Target, a DUF4194 domain-containing protein from an unclassified Psychrobacter (possibly just one domain of it): MVDMYKSVEIYNHLMNGRIINRERLGSHGEFETEALFSEIMDNLGDYKNQYAMSGFSLIANADYVYIIKGQAHDMAKTDIAMKAYCLLLLLGKYITSHNYRLEKLSVANGGLSLAEFNKIQAMPETKEILERANMGEDLFKSIKSILVERHIMYVHPITQNYLLSNSGKAFFEELMADFSAEIELS

Starting design, an 88-residue minibinder: MLYEEIIEKLEETKDMDSEEAKESLKEIAKEVKEFAKDAKEIGEEGKKDFFELLVIALKIALKVIEEDKDKDLFDLFIEIIRLLMKNR

In silico complex, binder last:
């Protein structure tokens, strides 16, 4: 049965363009279950109907929930999503170029420091990619306004390092799975 | 060399129509996945991870072209992939 107080809180997050992830960072920097995600998944039909009546598609999987306007189209079609992909690819390039494992971005004692964002800013391709994607020259400003604001990344409350949320991690994991299945069957 | 061949195919893809570009990107993704498998077999985890990142970028470009998206947006992701490879 839908919890009406949680329903209002969910609405405020989703309508402000935030993804509701399965986990959030607790005050001591540990990942903990997000009660709002559990509420949606336990009442998924009701939440899908609520947002459909308002002209939105609620998209949910095992790791995160978001809404899109109109029919259930892929988030990849929006200008904000394209910018997020460009930023995440830059982070991935930094990680792979420095012999880190991609898991560095998502473990609680990992993430990226401000110093590491300065290194990413200095990569030869960063300025051109930001310009072509209609973002400002300041990588870190875009990371905050696009990835952190939408809960694709979190800021660790103690280390101040930047970590992937469940949805940010899914970028690196779920897209790979779709390609593998498609190629093998063709 | 492997990287140079893929960069050339990506340059050619920019001039293709949407149906040809889809098939070209699918072929490139298949080759890159094989390179990731080869890198894993010889213990080169850094190369494997980089090739997997390239597959992700190719998936994005495919999504853009499949939805009849703006040609400029498609060219953006092709250029991003090329830049990621050239500055490796």
């Amino acid at each position: 049965m839908v919890d009406m107080y949680k329903s209002v809180e969910i609405y405020n997050h989703l309508m402000n363009g935030r993804i509701i992830n399965r986990e959030r960072l607790g005050s001591h920097g540990e990942f903990e279950t997000e009660a709002l995600f559990s509420e949606i998944m336990d009442n998924l039909g009701d939440y899908k109907n609520q947002y459909a009546m308002s002209g939105f598609s609620l998209i949910a999987n095992a790791d995160y929930v978001y809404i899109i306007k109109g029919q259930a189209h892929d988030m990849a079609k929006t200008d904000i999503a394209m910018k997020a992909y460009c930023l995440l690819l830059l982070l991935g390039k930094y990680i792979t170029s420095h012999n880190y494992r991609l898991e560095k971005l998502s473990v609680a004692n990992g993430g990226l420091s401000l110093a590491e964002f300065n290194k990413i800013q200095a990569m030869p391709e960063t300025k051109e990619i930001l310009e072509r994607a209609n973002m400002g020259e300041d990588l870190f400003k875009s990371i905050k306004s696009i990835l952190v604001e939408r809960h694709i990344m979190y800021v660790h409350p103690i280390t101040q390092n930047y970590l992937l949320s469940n949805s940010g991690k899914a970028f690196f994991e779920e897209l790979m799975a779709d390609f593998s299945a498609e190629i093998e069957l063709s | 060399m492997l990287y140079e061949e893929i960069i050339e195919k990506l340059e050619e893809t920019k001039d293709m129509d949407s149906e040809e570009a889809k098939e070209s990107l699918k072929e490139i993704a298949k080759e890159v996945k094989e390179f990731a498998k080869d890198a894993k077999e010889i213990g080169e985890e850094g190369k494997k991870d980089f090739f997997e990142l390239l597959v992700i970028a190719l998936k994005i470009a495919l999504k853009v072209i499949e939805e009849d998206k703006d040609k400029d947006l498609f060219d953006l992701f092709i250029e991003i992939i090329r830049l990621l490879m050239k500055n490796r």

The site is mostly helical. A hydrophobic stretch of the target runs from Met82, Tyr85, Cys86 and Leu89 to Phe172, Leu175, Met176 and Phe179, accompanied by the charged Lys93, Arg101, Glu125, Arg132 and Glu182. The binder meets it with helices 2, 3 and 4.

Nothing here is measured: the structures are computed, and every effect on binding reflects how a prediction model judges the interface. Each step makes swaps in the binder and is compared with the parent, meaning the best design so far.

## Step 1: p.Lys33Leu/p.Asn87Arg

Binder Lys33, in helix 2, hydrogen-bonds to target Ser180. Binder Asn87, in the terminal loop, touches target Pro124 and Glu125 and makes a backbone hydrogen bond to Lys93.

The pair comes out ahead in the prediction and becomes the parent. Leu33 rests against target Ile183, Arg87 finds no lasting partner, and binder Lys86 now supplies the backbone bond to Lys93. Leucine plausibly suits its nonpolar neighbor, though neither swap can be credited alone.

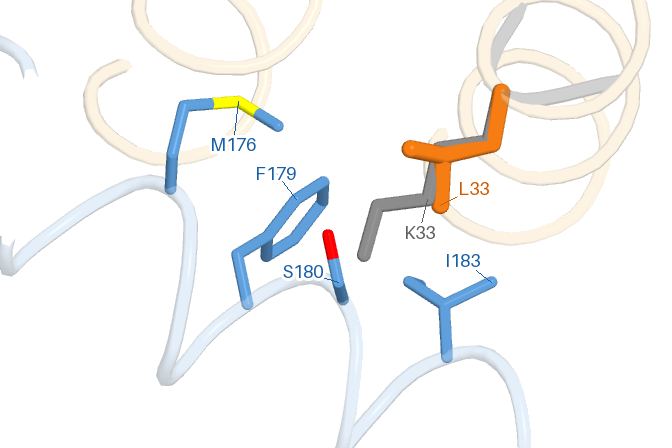
p.Lys33Leu near target Ser180 and Ile183, with the old side chain gray, the new one orange and target residues blue. These views use one predicted model apiece and draw its polar contacts as dashes; the discussion ignores those that don't recur across predictions.

## Step 2: p.Asp49Glu/p.Leu84Gln

In binder helix 3, Asp49 forms a salt bridge with target Arg101 and hydrogen-bonds to the Leu102 backbone, close to Glu103. Binder Leu84, in helix 4, lies against target Leu89 and Lys93.

The swaps are predicted to destabilize the complex severely and are dropped. The variant cannot be placed reliably, so its contacts are unknown. A longer acid may upset the hydrogen-bond geometry, or a polar amide may be costly beside Leu89.

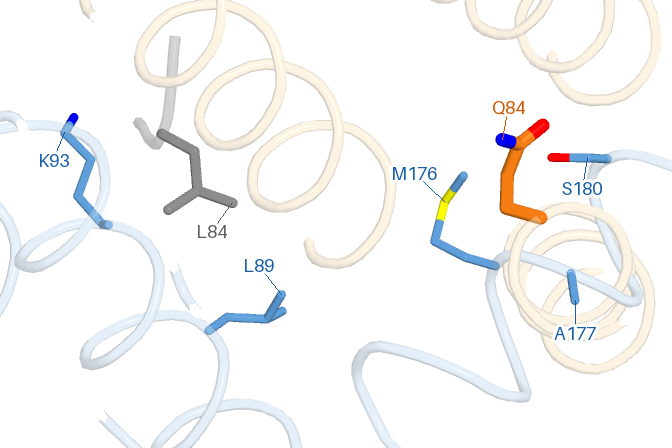
p.Leu84Gln overlaid on the parent's pose, near target Leu89 and Lys93.

## Step 3: p.Gly46Leu/p.Val55Leu

Both positions are in binder helix 3. Gly46 has no consistent partner, while Val55 touches target Met176 and Phe179.

This combination is computed to be favorable and is carried forward. Leu46 reaches target loop residues Asn99 and Arg101, and Leu55 keeps valine's partners. Added packing at the loop could explain the gain, as could leucine's greater preference for helices at either position.

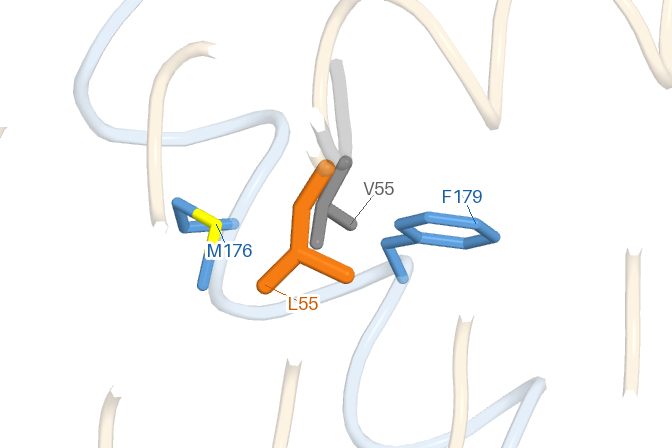
p.Val55Leu beside target Met176 and Phe179.

## Step 4: p.Glu45Asp/p.Phe77Ile

Binder Glu45, in helix 3, forms a salt bridge with target Arg101. Binder Phe77, in helix 4, spans target Met82, Tyr85, Cys86 and Leu89.

Predicted binding hardly moves, so the parent stays. Asp45 preserves the bridge, but Ile77 only grazes Cys86. The contacts do not explain why losing so much packing is tolerated.

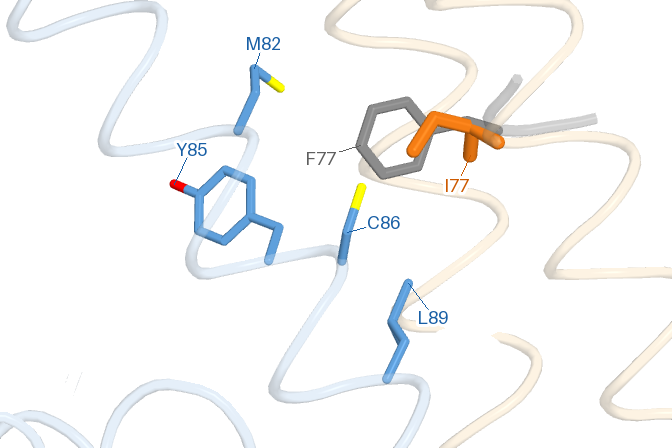
p.Phe77Ile with target Met82, Tyr85, Cys86 and Leu89.

## Step 5: p.Phe50Ile/p.Ile60Phe

Along binder helix 3, Phe50 brushes target Thr96, and Ile60 sits against target Tyr85 and Phe171.

The variant comes out far behind in the prediction and is discarded. Ile50 packs against Thr96 and Phe60 adds target Leu175, but binder Phe77 loses target Tyr85 and Cys86. The new ring may crowd its neighbors, although removing Phe50 could also matter. Step 4 suggests that thinner packing at 77 is not the whole explanation.

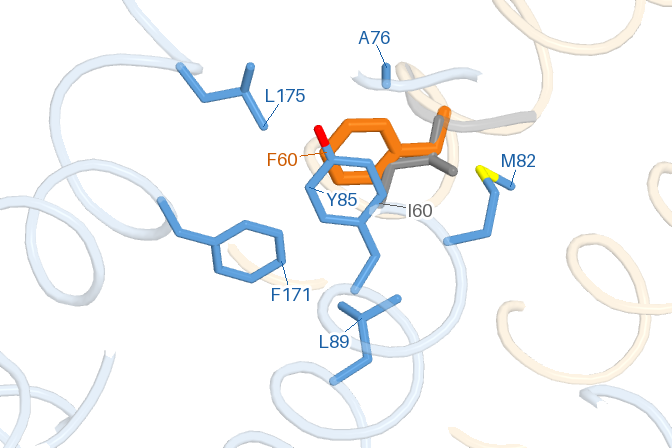
p.Ile60Phe among target Tyr85, Phe171 and Leu175.

## Step 6: p.Ala29Val/p.Leu58Val

Binder Ala29, in helix 2, touches target Phe179 and Ile183. Binder Leu58, in helix 3, also meets Phe179.

The computed result is about even, and neither swap is kept. Val29 retains only Ile183, and Val58 has no steady partner. A new salt bridge from binder Lys86 to target Glu125 may offset the reduced coverage of Phe179.

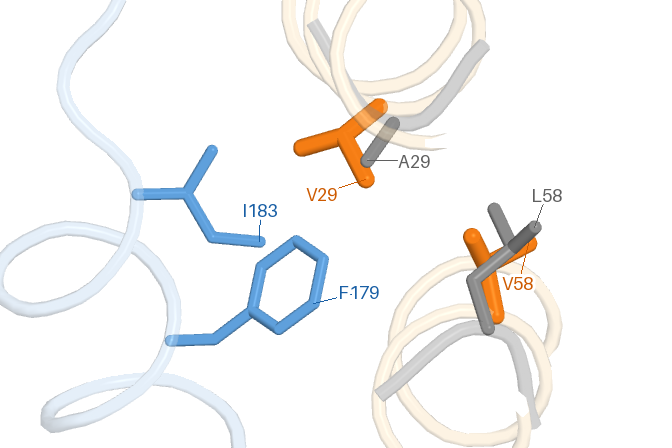
p.Ala29Val/p.Leu58Val near target Phe179 and Ile183.

## Step 7: p.Leu33Met/p.Lys86Glu

In the current parent, Leu33 touches target Ser180, and loop residue Lys86 makes its backbone hydrogen bond to target Lys93.

The prediction is essentially unchanged, leaving the parent in place. Met33 reaches target Ser180 and Ile183, and Glu86 keeps the bond. A backbone interaction needs no particular side chain, which probably explains why the charge reversal is tolerated.

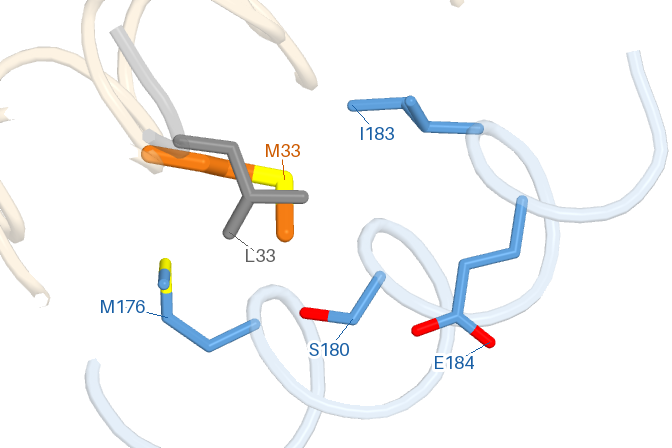
p.Leu33Met beside target Ser180 and Ile183.

## Step 8: p.Ile56Phe/p.Asp75Ile

Binder Ile56, in helix 3, contacts target Phe171 and Phe172. Binder Asp75, in helix 4, just reaches target Arg132.

The pair is computed to be neutral and is not adopted. Phe56 adds target Tyr85, Leu89 and Leu175, while Ile75 stays peripheral. However, binder Ile60 loses target Phe171 and binder Ile80 loses target Cys86, so the ring may simply redistribute packing.

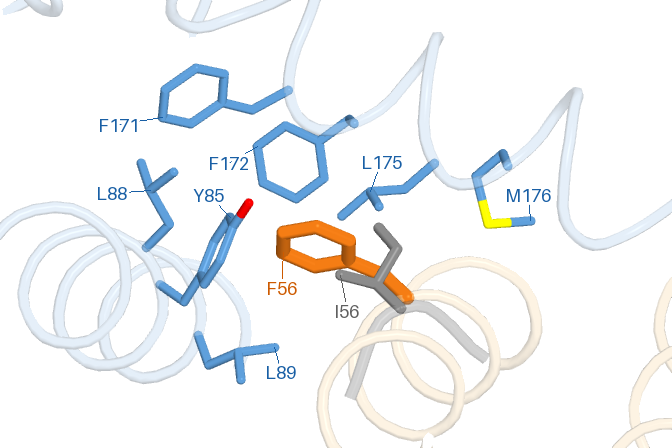
p.Ile56Phe among target Tyr85, Leu89, Phe171, Phe172 and Leu175.

## Step 9: p.Lys59Leu/p.Leu83Met

Binder Lys59, in helix 3, lies across target Leu175 and Phe179. Binder Leu83, in helix 4, touches target Glu125 and Ile129 and makes a backbone hydrogen bond to Lys93.

Together the swaps are predicted to stabilize the complex, giving a new parent. Leu59 adds target Met176, and Met83 adds packing against target Leu90 and Lys93. Either could contribute: leucine removes a charge from a hydrophobic patch, while flexible methionine can reach farther across the surface.

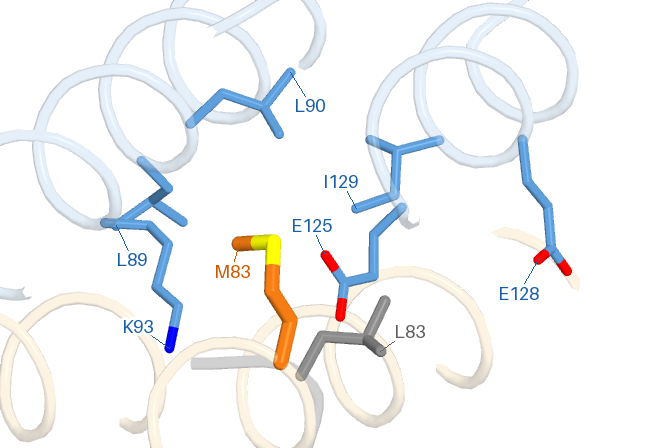
p.Leu83Met with target Leu90, Lys93, Glu125 and Ile129.

## Step 10: p.Ala57Asn/p.Asp72Arg

Binder Ala57, in helix 3, sits against target Leu89, and binder Asp72, in helix 4, skims target Arg132.

This variant falls behind in the prediction and is set aside. Both positions keep their partners, but binder Leu53 loses target Leu89 and binder Ile80 loses target Cys86. Possible causes are a polar amide pressed against leucine and a positive charge placed near Arg132.

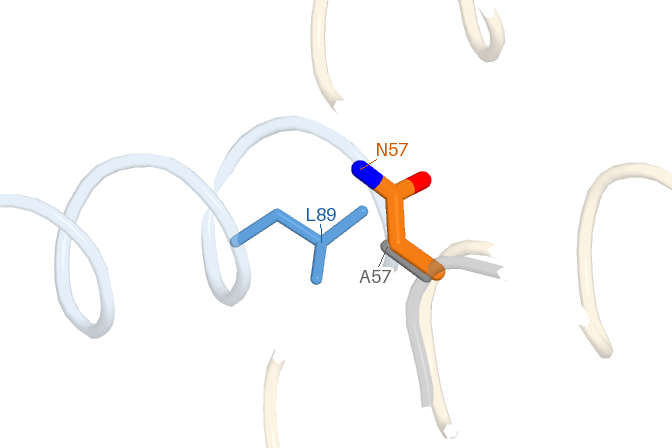
p.Ala57Asn next to target Leu89.

## Step 11: p.Glu67Ser/p.Lys69Tyr

Binder Glu67, in helix 3, makes no lasting contact, while Lys69 in the following loop touches target Thr78.

No real difference in binding is predicted, and the parent stands. Ser67 picks up target Lys77, and Tyr69 lets go of Thr78. This looks like an exchange of minor contacts at the rim.

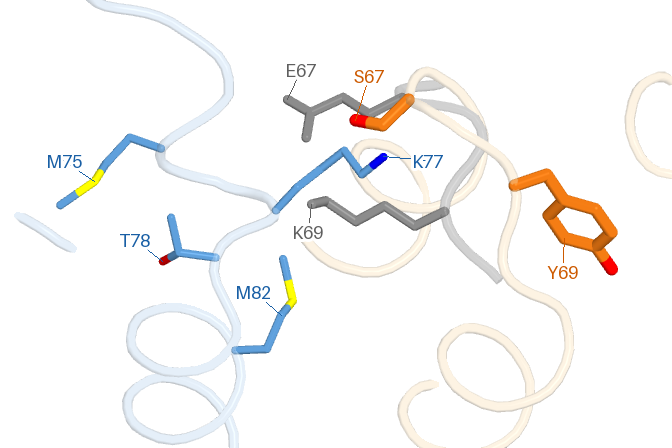
p.Glu67Ser/p.Lys69Tyr near target Lys77 and Thr78.

## Step 12: p.Lys30Ala/p.Ile56Phe

Binder Lys30, in helix 2, rests on target Phe179 and Ile183. In this parent, Ile56 contacts target Phe172 and Met176.

The variant comes out level in the prediction and is not kept. Ala30 retains only Phe179. Phe56 again spreads over target Tyr85, Leu89, Phe171, Phe172 and Leu175, and binder Ile60 again loses a partner, this time Leu175. Binder positions 56 and 60 seem to compete for the same surface.

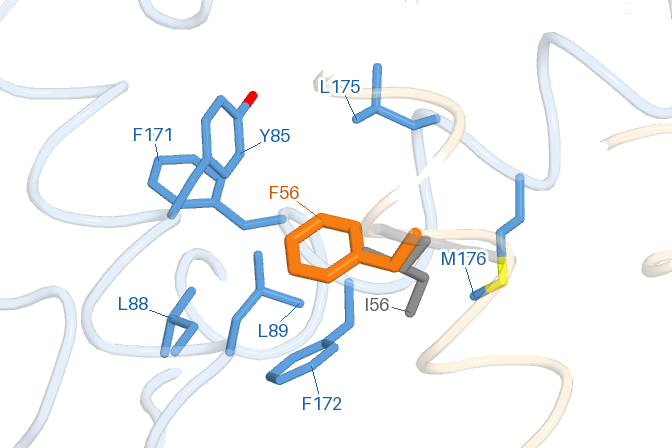
p.Ile56Phe with target Tyr85, Phe171, Phe172, Leu175 and Met176.

## Step 13: p.Glu45Asp/p.Glu67Lys

Binder Glu45 pairs with target Arg101, whereas binder Glu67 has no regular partner.

These swaps are computed to be neither favorable nor unfavorable, so the parent remains. Asp45 holds the salt bridge and Lys67 stays unengaged, suggesting that either acid serves at 45 and that charge matters little at 67.

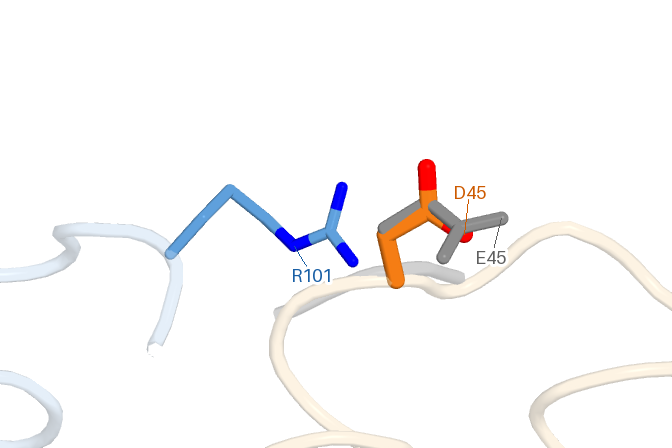
p.Glu45Asp beside target Arg101.

## Step 14: p.Glu45Gln/p.Leu76Phe

Binder Glu45 starts with its bridge to target Arg101. Binder Leu76, in helix 4, nestles against target Ile129, Arg132 and Ala133.

The combination is computed to be unfavorable and is dropped. Gln45 replaces the salt bridge with a hydrogen bond. Phe76 reaches target Cys86, but binder Ile80 loses that contact and binder Met83 loses target Leu90. The missing charge, crowding by the ring, or both may be responsible.

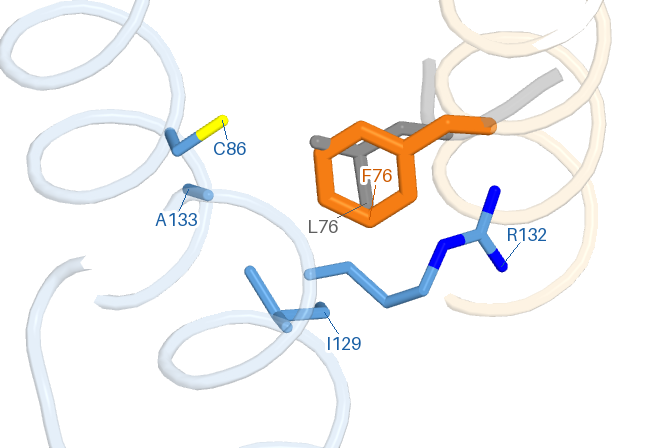
p.Leu76Phe among target Cys86, Ile129, Arg132 and Ala133.

## Step 15: p.Ile42Glu/p.Glu67Lys

Neither Ile42, in binder helix 2, nor Glu67, in helix 3, consistently touches the target.

Predicted binding stays about the same, and the parent is retained. Glu42 makes no steady contact and Lys67 only brushes target Lys77, so both are probably too peripheral to matter much.

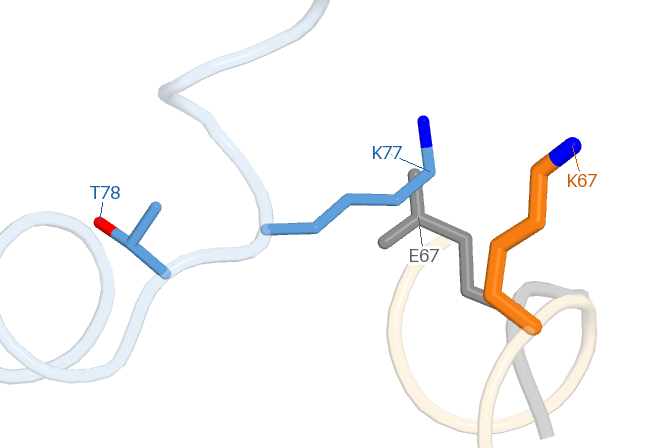
p.Glu67Lys near target Lys77 and Thr78.

## Step 16: p.Glu45Asp/p.Phe51Leu

In binder helix 3, Glu45 bridges to target Arg101, and Phe51 has no stable target partner.

The prediction is effectively a tie, and neither swap is carried forward. Asp45 keeps the bridge and Leu51 stays off the interface, which likely accounts for the result.

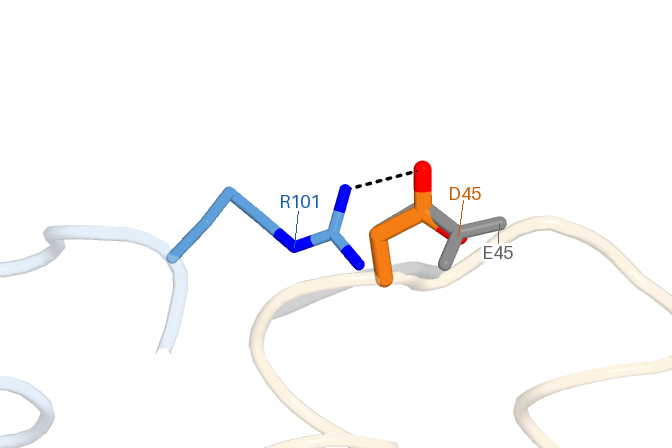
p.Glu45Asp with target Arg101.

## The resulting design

The best design overall comes from step 9: MLYEEIIEKLEETKDMDSEEAKESLKEIAKEVLEFAKDAKEIGEELKKDFFELLLIALLIALKVIEEDKDKDLFDLFIEIIRMLMKRR

It carries p.Lys33Leu/p.Gly46Leu/p.Val55Leu/p.Lys59Leu/p.Leu83Met/p.Asn87Arg and comes out far ahead of the start in the prediction, with a confidently modelled interface.

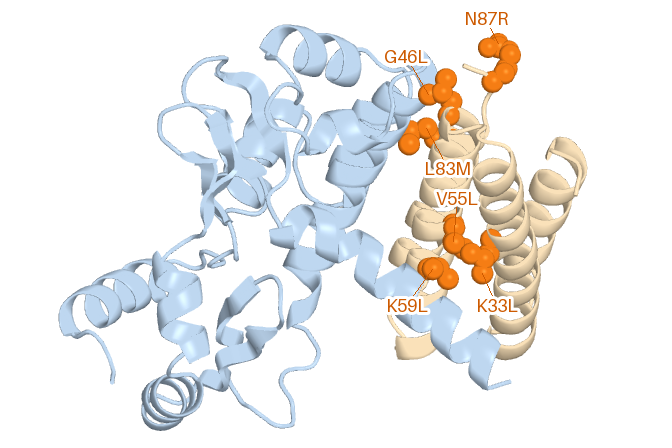
The whole final complex, with the target pale blue, the binder pale orange and side chains that differ from the start as orange spheres.

Against this target, the predictions favor aliphatic side chains across the hydrophobic surface. Binder Leu33, Leu55 and Leu59 cover target Phe179, and binder Ile56 meets target Phe172 and Met176. Binder Leu53, Ala57, Ile60, Phe77 and Ile80 surround target Leu89, while binder Leu76 and Met83 cover target Ile129. At the target's Arg101 loop, the favored arrangement is leucine at binder position 46, aspartate at 49 and either acid at 45. Backbone hydrogen bonds from binder positions 83 and 86 engage target Lys93.

Because the swaps come in pairs, individual blame is uncertain. Still, the predictions argue against polar amides at binder positions 57 and 84, lengthening Asp49, neutralizing Glu45, replacing Phe50 with isoleucine, or putting arginine at 72. They also give no support to extra aromatic bulk: variants with phenylalanine at 56 only break even, and those with it at 60 or 76 fall behind, even though each ring touches more of the target.